Substitutions in a minibinder against a bacterial morphogenetic protein

The target is a morphogenetic protein from Pseudomonadota, possibly just one domain of it, and the binder is a 64-residue miniprotein.

Target sequence: MTKITERGMIFNGQMVRALLGGRKTQTRRSVKPQPELTERSGFSWNGALYGAGSDERETNRNFAHAKCPYGRPGDRIWVRETFGDCGERLVYRADTDDGAKCKVKRWTPSIHMPRWASRILLEITDVRIERLNSISDADCIAEGIIPVPKDRDDDHQFWRDYHLSSDGTFCVHSPRESIESLWKSVRGKSFEQEEDTAPGSWQANPWVWVIEFKRIEGAGHETD

Starting binder: MIKVNEEALKKLSPEAVKIIEKFVEEKRKKGEDITDEDIEELYKIIFKQFKAYGLKKYLKKIFQ

A model of the two together, with the target as the first chain:
């Protein structure tokens, strides 16, 4: 009998909205500590070797299936997000940019969300390890970046900038630039007027876990 | 005296605001105005971290 595990993961409000809207089917999280890819023996990590596959893709999947802390294909993720209680029901920050419908005295941060309060359940369909900067345009879109609506006269698709403003005032030319801005916005670091080159930064091009998933229908509390 | 459109500035991330405010403070210490050359220089500084379309136009709006 195969045991399915269920683990919590934190998503910010924009990413929760992308999940609910069906745009987000992947998420990337830094591998900590960073592994080393050896010439002949696959990944080396925490003093162990995970073996080369027949090609690069198999080598990466072998390591990720063995060690991804978020699970394996078939496992589930319950989404943690900022929420509150208005006395009668739960209110989720991602649904209420202005907090309008009932008074929430205090928002509970996503890190403190208990499993019973979670409304989004994901089933993992694939896990792998990649370099952050090798992300394809299709994978950028699968991360849930927002296309800027085209004017009738525009023949180019622009994408939201997440870094210069938080409200969608600006856009970027490509999906890759959009995901780069999102990565930078989540880090929130400024080295005065210099680029962030610290470990885990976009410029460091770290190894990341790539988790692919599908949303399981219904409330996260009551799954199949 | 250097005029700053505070509503336009507030829409930017704190990192971008910090860069702009530092630049403006240095010009004020010298008793200088913001010129078109200064906007170009500020654009280049900000664009290194924020590769957003329309940034130069927005900077002009901030200093109008």

The site lies between target residues Phe158 and Asp196 and is mostly loop, mixing hydrophobic and charged side chains. Throughout, residues numbered up to 64 are the binder's and higher numbers are the target's. All structures and effects on binding are computed, not measured. Each candidate is made from, and compared with, the reference, meaning the best design so far.

1. Q: Glu15 lies against Gly188, Lys189 and Ser190, hydrogen-bonding to the Lys189 backbone, and Phe50 rests on His163 and Leu164. What does p.Glu15Arg + p.Phe50Leu do to predicted affinity? A: It reduces it sharply, and the binder cannot be placed reliably. Reversing a charge near Lys189 or losing the aromatic ring could be responsible.

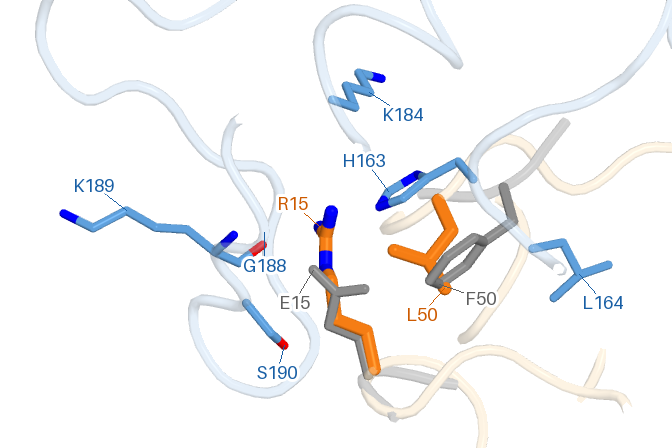
p.Glu15Arg + p.Phe50Leu overlaid on the reference pose near His163, Leu164 and Lys189, with old side chains gray, new ones orange and target residues blue. Here and below, any dashes link polar atoms that lie close in one sampled model; some don't hold up in repeat predictions, and the text doesn't count them.

2. Q: Ala52 sits against Leu164 and Phe170, and Phe50 against His163 and Leu164. Is p.Phe50Trp + p.Ala52Arg predicted to bind more tightly or more loosely? A: Far more loosely, with no trustworthy pose. Two enlarged side chains may crowd the surface around Leu164.

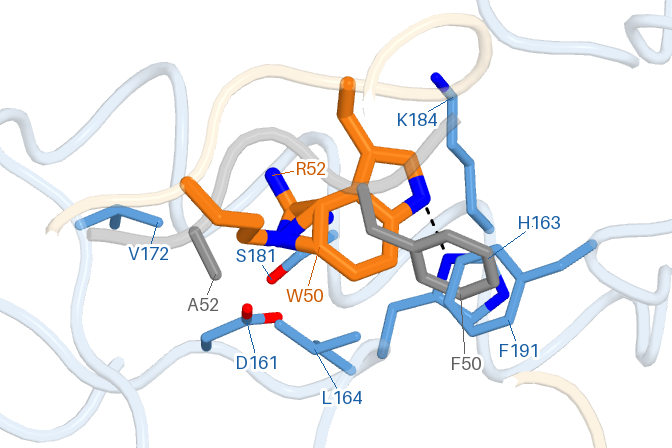
p.Phe50Trp + p.Ala52Arg near Asp161, His163 and Leu164.

3. Q: Pro14, early in the second helix, has no lasting target contact. Does p.Pro14Ile give the target a stronger predicted partner? A: Yes, and it becomes the reference. Ile14 makes no steady contact either, but Ser13 now rests on Leu164 and Leu55 on Phe170, while Gln49 loses its hydrogen bond to the Gln193 backbone. The benefit is probably indirect, perhaps a change in how the helix begins.

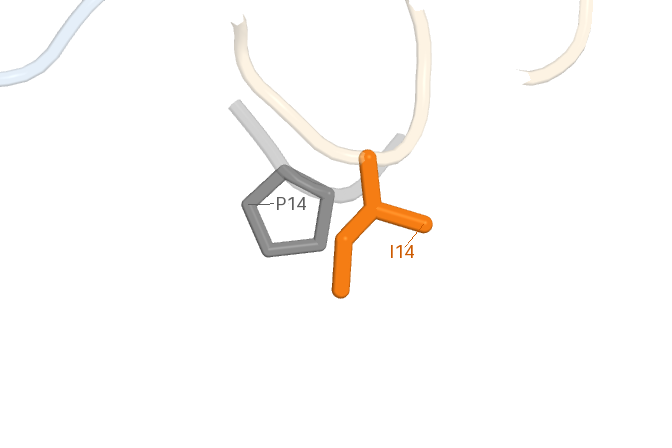
p.Pro14Ile, with no target residue close enough to draw.

4. Q: Lys51 grazes Cys171, Val172 and Glu177, and Ala52 touches Leu164. Tyr53 lies on Phe158 and Cys171, sharing a backbone hydrogen bond with the latter. How does p.Lys51Ile + p.Ala52Glu + p.Tyr53Phe affect predicted affinity? A: It falls steeply, and the docking becomes uncertain. Removing a positive charge and adding a negative one may suit this acid-rich site poorly.

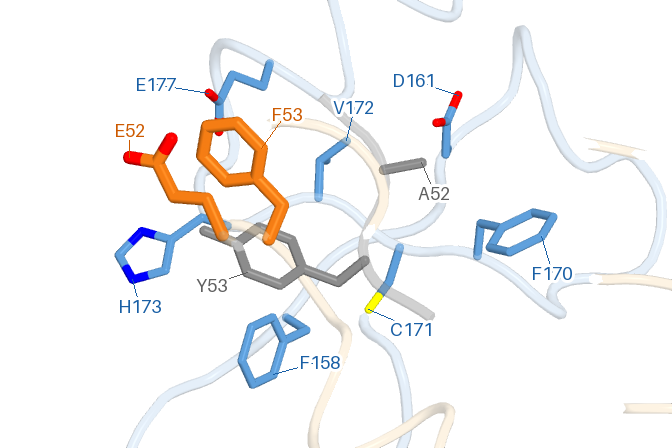
p.Ala52Glu + p.Tyr53Phe near Phe158, Asp161, Phe170 and Cys171.

5. Q: Ala16 brushes Leu164, Ala52 rests on it, and Tyr58 lies against Thr169 and Phe170. Is p.Ala16Ile + p.Ala52Gln + p.Tyr58Phe a tighter or looser binder in the model? A: Much looser, without a dependable pose. Both alanines may occupy spaces too small for their replacements, though the lost tyrosine hydroxyl could also matter.

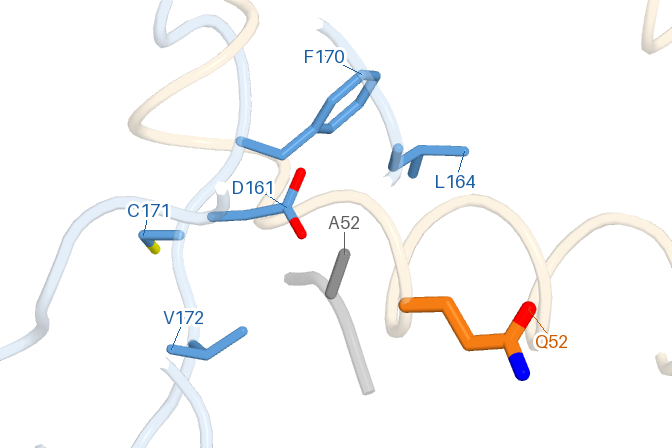
p.Ala52Gln overlaid on the reference pose near Leu164 and Phe170.

6. Q: Gln49, in the third helix, now has no steady target contact. Is p.Gln49Asn predicted to make a stronger partner? A: No, a much weaker one. Asn49 touches Phe191 and hydrogen-bonds to His163 through its backbone, but Leu55 leaves Phe170 and Tyr58 leaves Thr169. The new contacts may come at the cost of seating the fourth helix.

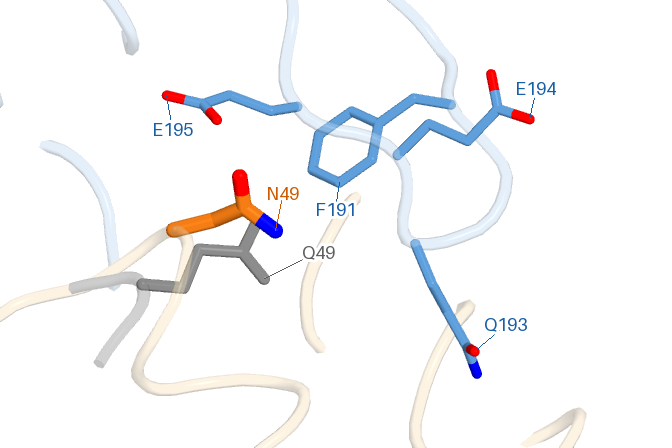
p.Gln49Asn near Phe191, Gln193 and Glu194.

7. Q: Lys11 skims Ser165 and Asp167, Lys18 forms a salt bridge with Glu192, and Tyr53 contacts Phe158 and Cys171. What is the expected effect of p.Lys11His + p.Lys18Pro + p.Tyr53His on affinity? A: A large drop, with no reliable placement. Proline is a plausible culprit, since it removes the salt bridge and tends to break helices, but it is not tested alone.

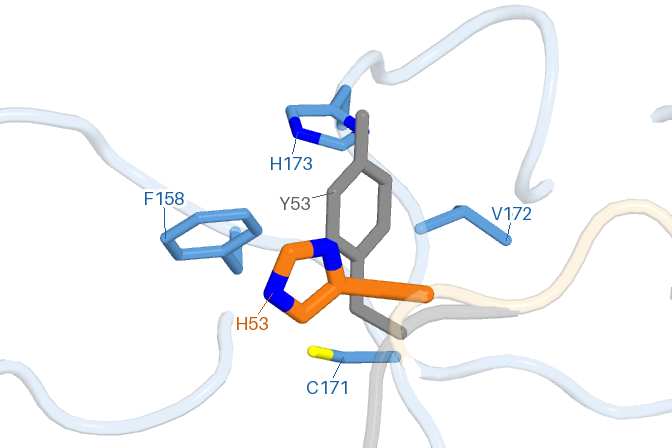
p.Tyr53His near Phe158, Cys171 and His173.

8. Q: Lys11 still only skims Ser165 and Asp167, and Tyr53 still meets Phe158 and Cys171. Does p.Lys11Ile + p.Tyr53Val tighten or loosen predicted binding? A: It tightens it, and both substitutions are carried forward. Ile11 rests on Thr169, while Val53 keeps the tyrosine's contacts, including the backbone bond, and adds Val172 and His173. Ile14 and Lys18 reach Phe191 and Gln49 bonds to the Glu194 backbone, although Ser13, Ala52 and Leu55 stop packing against Leu164. Valine favors an extended backbone, which may suit pairing with Cys171, but either substitution could account for the gain.

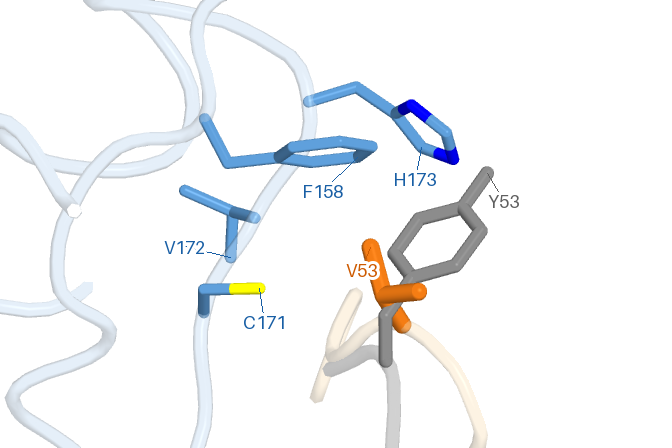
p.Tyr53Val near Phe158, Cys171, Val172 and His173.

9. Q: Glu15 now lightly touches His163, Gly188 and Lys189, and Ala52 rests on Phe170. Does p.Glu15Ala + p.Ala52Leu yield a stronger computed partner? A: No, a far weaker one with no settled pose. Even a hydrophobic replacement may be too large at position 52, though losing Glu15 confounds that reading.

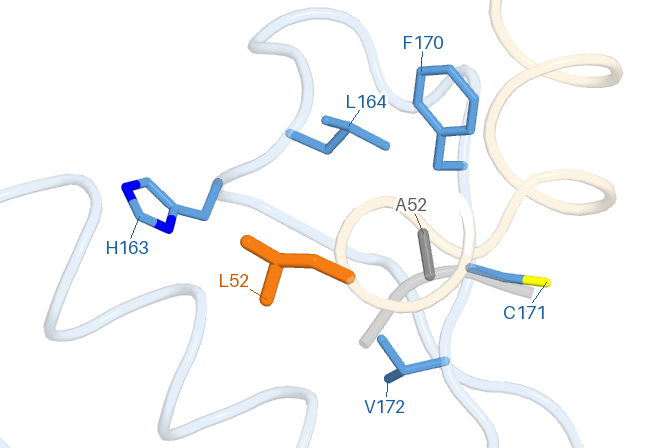
p.Ala52Leu overlaid on the reference pose near Leu164 and Phe170.

10. Q: Gln49 bonds to the Glu194 backbone and touches Glu195, while Lys51 lies against Glu177. What does p.Gln49Asn + p.Lys51Ser do to modelled affinity? A: It lowers it greatly. Asn49 turns to Phe191 and a backbone bond with His163, Ser51 only grazes Cys171, Val172 and Glu177, and Ile14 and Lys18 lose Phe191. Serine probably lacks the reach and charge to engage Glu177.

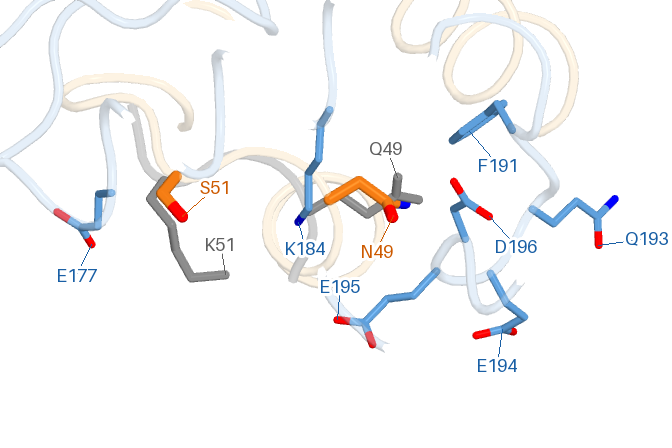
p.Gln49Asn + p.Lys51Ser near Glu177, Phe191 and Glu194.

11. Q: Lys18 rests on Phe191 and Lys51 on Glu177. Is p.Lys18Leu + p.Lys51Leu expected to bind more tightly or more loosely? A: Much more loosely, and its position is uncertain. Leucine can mimic lysine's hydrocarbon stem but not its charge, which may matter near so many target acids.

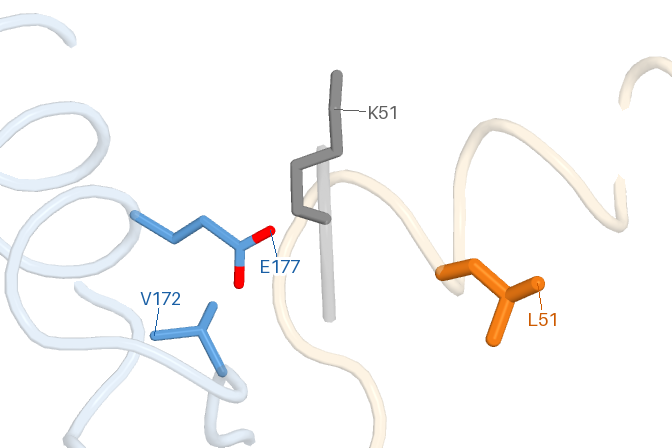
p.Lys51Leu overlaid on the reference pose near Val172 and Glu177.

12. Q: Val53 contacts Phe158, Cys171, Val172 and His173, with a backbone bond to Cys171. Is p.Val53Phe a stronger partner in the prediction? A: No, a far weaker one. Phe53 keeps all those contacts, so they do not explain the result. Elsewhere, Ile14 and Lys18 lose Phe191 and Lys51 loses Glu177, suggesting that the ring shifts how the binder sits.

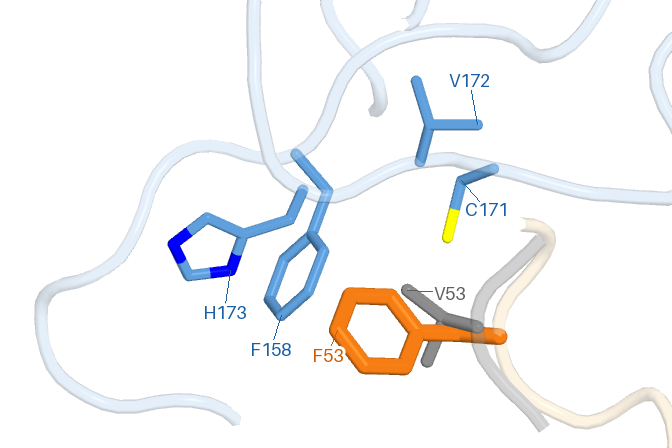
p.Val53Phe near Phe158, Cys171, Val172 and His173.

13. Q: Gln49 contacts Glu194 and Glu195, and Lys51 contacts Glu177. How does predicted affinity respond to p.Gln49Asn + p.Lys51Phe? A: It drops heavily, and no credible pose emerges. An uncharged ring is probably a poor substitute for lysine beside a glutamate.

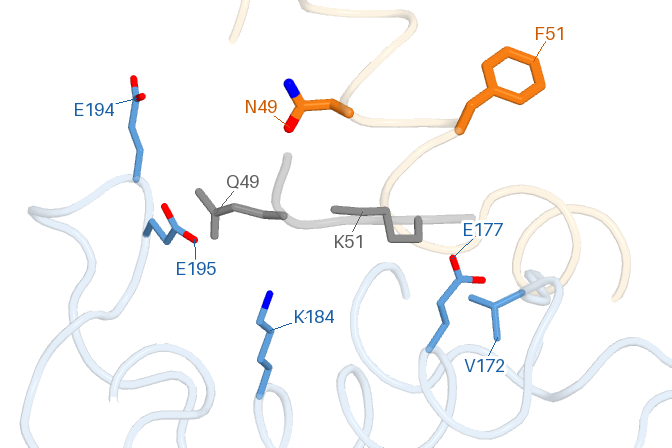
p.Gln49Asn + p.Lys51Phe overlaid on the reference pose near Glu177, Glu194 and Glu195.

14. Q: Gln49 meets Glu194 and Glu195, and Phe50 covers His163 and Leu164. Is predicted binding tighter or looser with p.Gln49Trp + p.Phe50Val? A: Far looser, with the docking unresolved. Tryptophan may be too bulky for this polar spot, or valine too short to stand in for the ring.

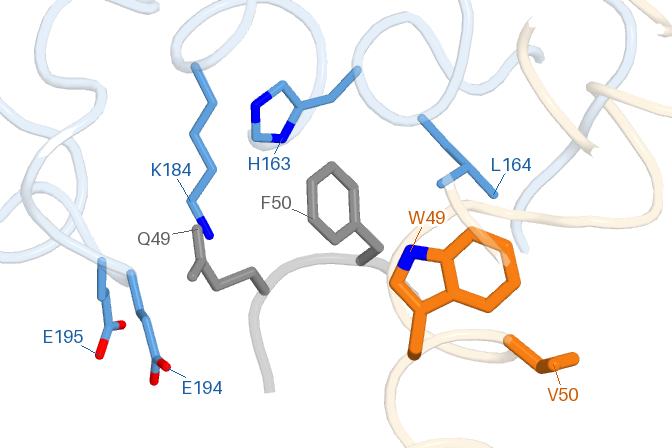
p.Gln49Trp + p.Phe50Val overlaid on the reference pose near His163, Leu164 and Glu194.

15. Q: Gln49 bonds to the Glu194 backbone and touches Glu195, unlike in the reference for candidate 6. Does p.Gln49Asn alone now give a stronger predicted partner? A: No, a roughly equivalent one, so the reference stands. Asn49 keeps both contacts and adds a backbone bond to His163. Its effect evidently depends on the surrounding sequence, and the losses in candidates 10 and 13 more likely involve replacing Lys51.

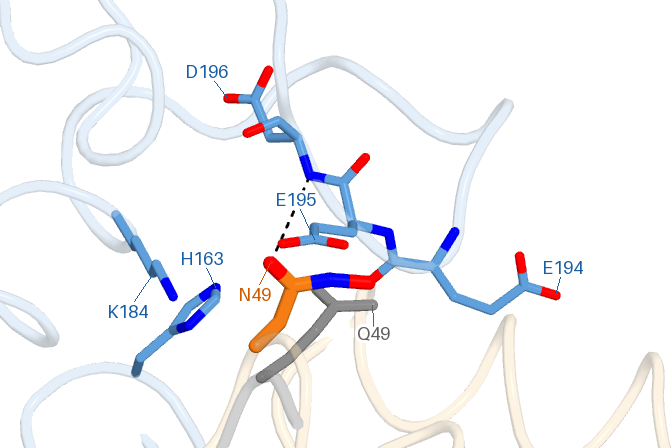
p.Gln49Asn near His163, Glu194 and Glu195.

16. Q: In the third helix, Ile46 and Phe47 make no lasting target contact, while Gln49 meets Glu194 and Glu195. What does p.Ile46Leu + p.Phe47His + p.Gln49Asn do to computed affinity? A: It raises it, and this becomes the reference. Asn49 bonds to the Glu194 backbone and, through its own backbone, to His163 and Lys184. Ala52 gains Asp161 and Leu164 and Leu55 regains Leu164, while Ile14 leaves Phe191 and Lys51 leaves Glu177. Leu46 and His47 have no steady target contact, but since Asn49 alone is neutral, one or both may help by adjusting the helix.

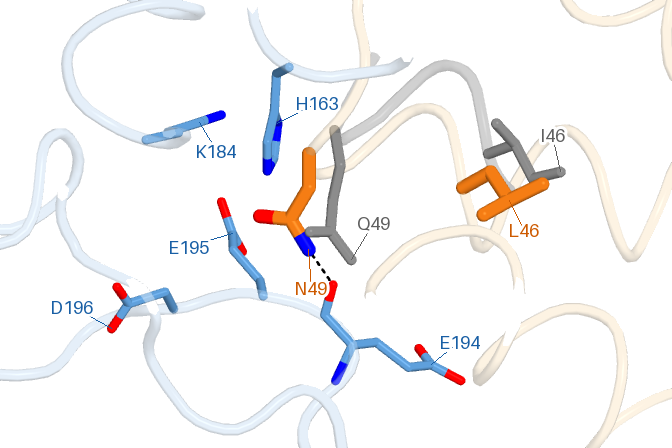
p.Ile46Leu + p.Gln49Asn near His163, Lys184 and Glu194.

17. Q: Leu12, in the loop after the first helix, nestles against Leu164 and Phe170. Is p.Leu12Asp a tighter or looser binder by prediction? A: Much looser, with no dependable pose. This lone substitution probably removes a hydrophobic anchor and forces a charge against nonpolar side chains.

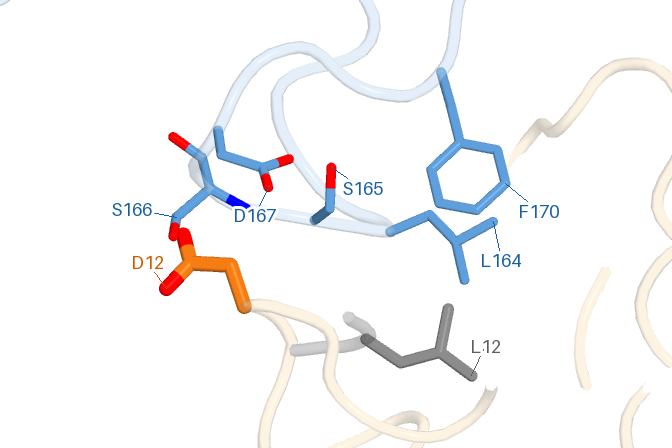
p.Leu12Asp overlaid on the reference pose near Leu164, Asp167 and Phe170.

The best design is candidate 16, which carries p.Lys11Ile + p.Pro14Ile + p.Ile46Leu + p.Phe47His + p.Gln49Asn + p.Tyr53Val. It is predicted to bind far better than the starting binder, and its interface is modelled with confidence.

Final binder: MIKVNEEALKILSIEAVKIIEKFVEEKRKKGEDITDEDIEELYKILHKNFKAVGLKKYLKKIFQ

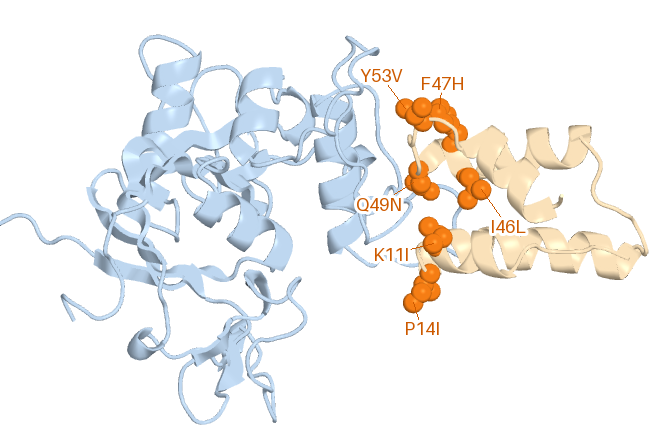
The final complex, with the target pale blue, the binder pale orange and side chains that differ from the start as orange spheres.

What does this target want from a binder? The predictions favor hydrophobic cover for its Leu164 and Phe170, supplied by the binder's Ile11, Leu12, Phe50, Ala52, Leu55 and Tyr58. Backbone hydrogen bonds frame that patch: Ser13 with His163 and Leu164, Val53 with Cys171, and Asn49 with His163, Lys184 and Glu194. Glu15 and Lys18 rest on Phe191, with Glu15 also bonding to His163.

The clearest preferences are for leucine over aspartate at 12, isoleucine over proline at 14 and valine over phenylalanine at 53. Asparagine at 49 is favored only alongside the changes at 46 and 47. The predictions also discourage enlarging Ala52, replacing Phe50, or removing the charges of Glu15, Lys18 and Lys51, though these positions only ever change together with others, so that advice is less certain.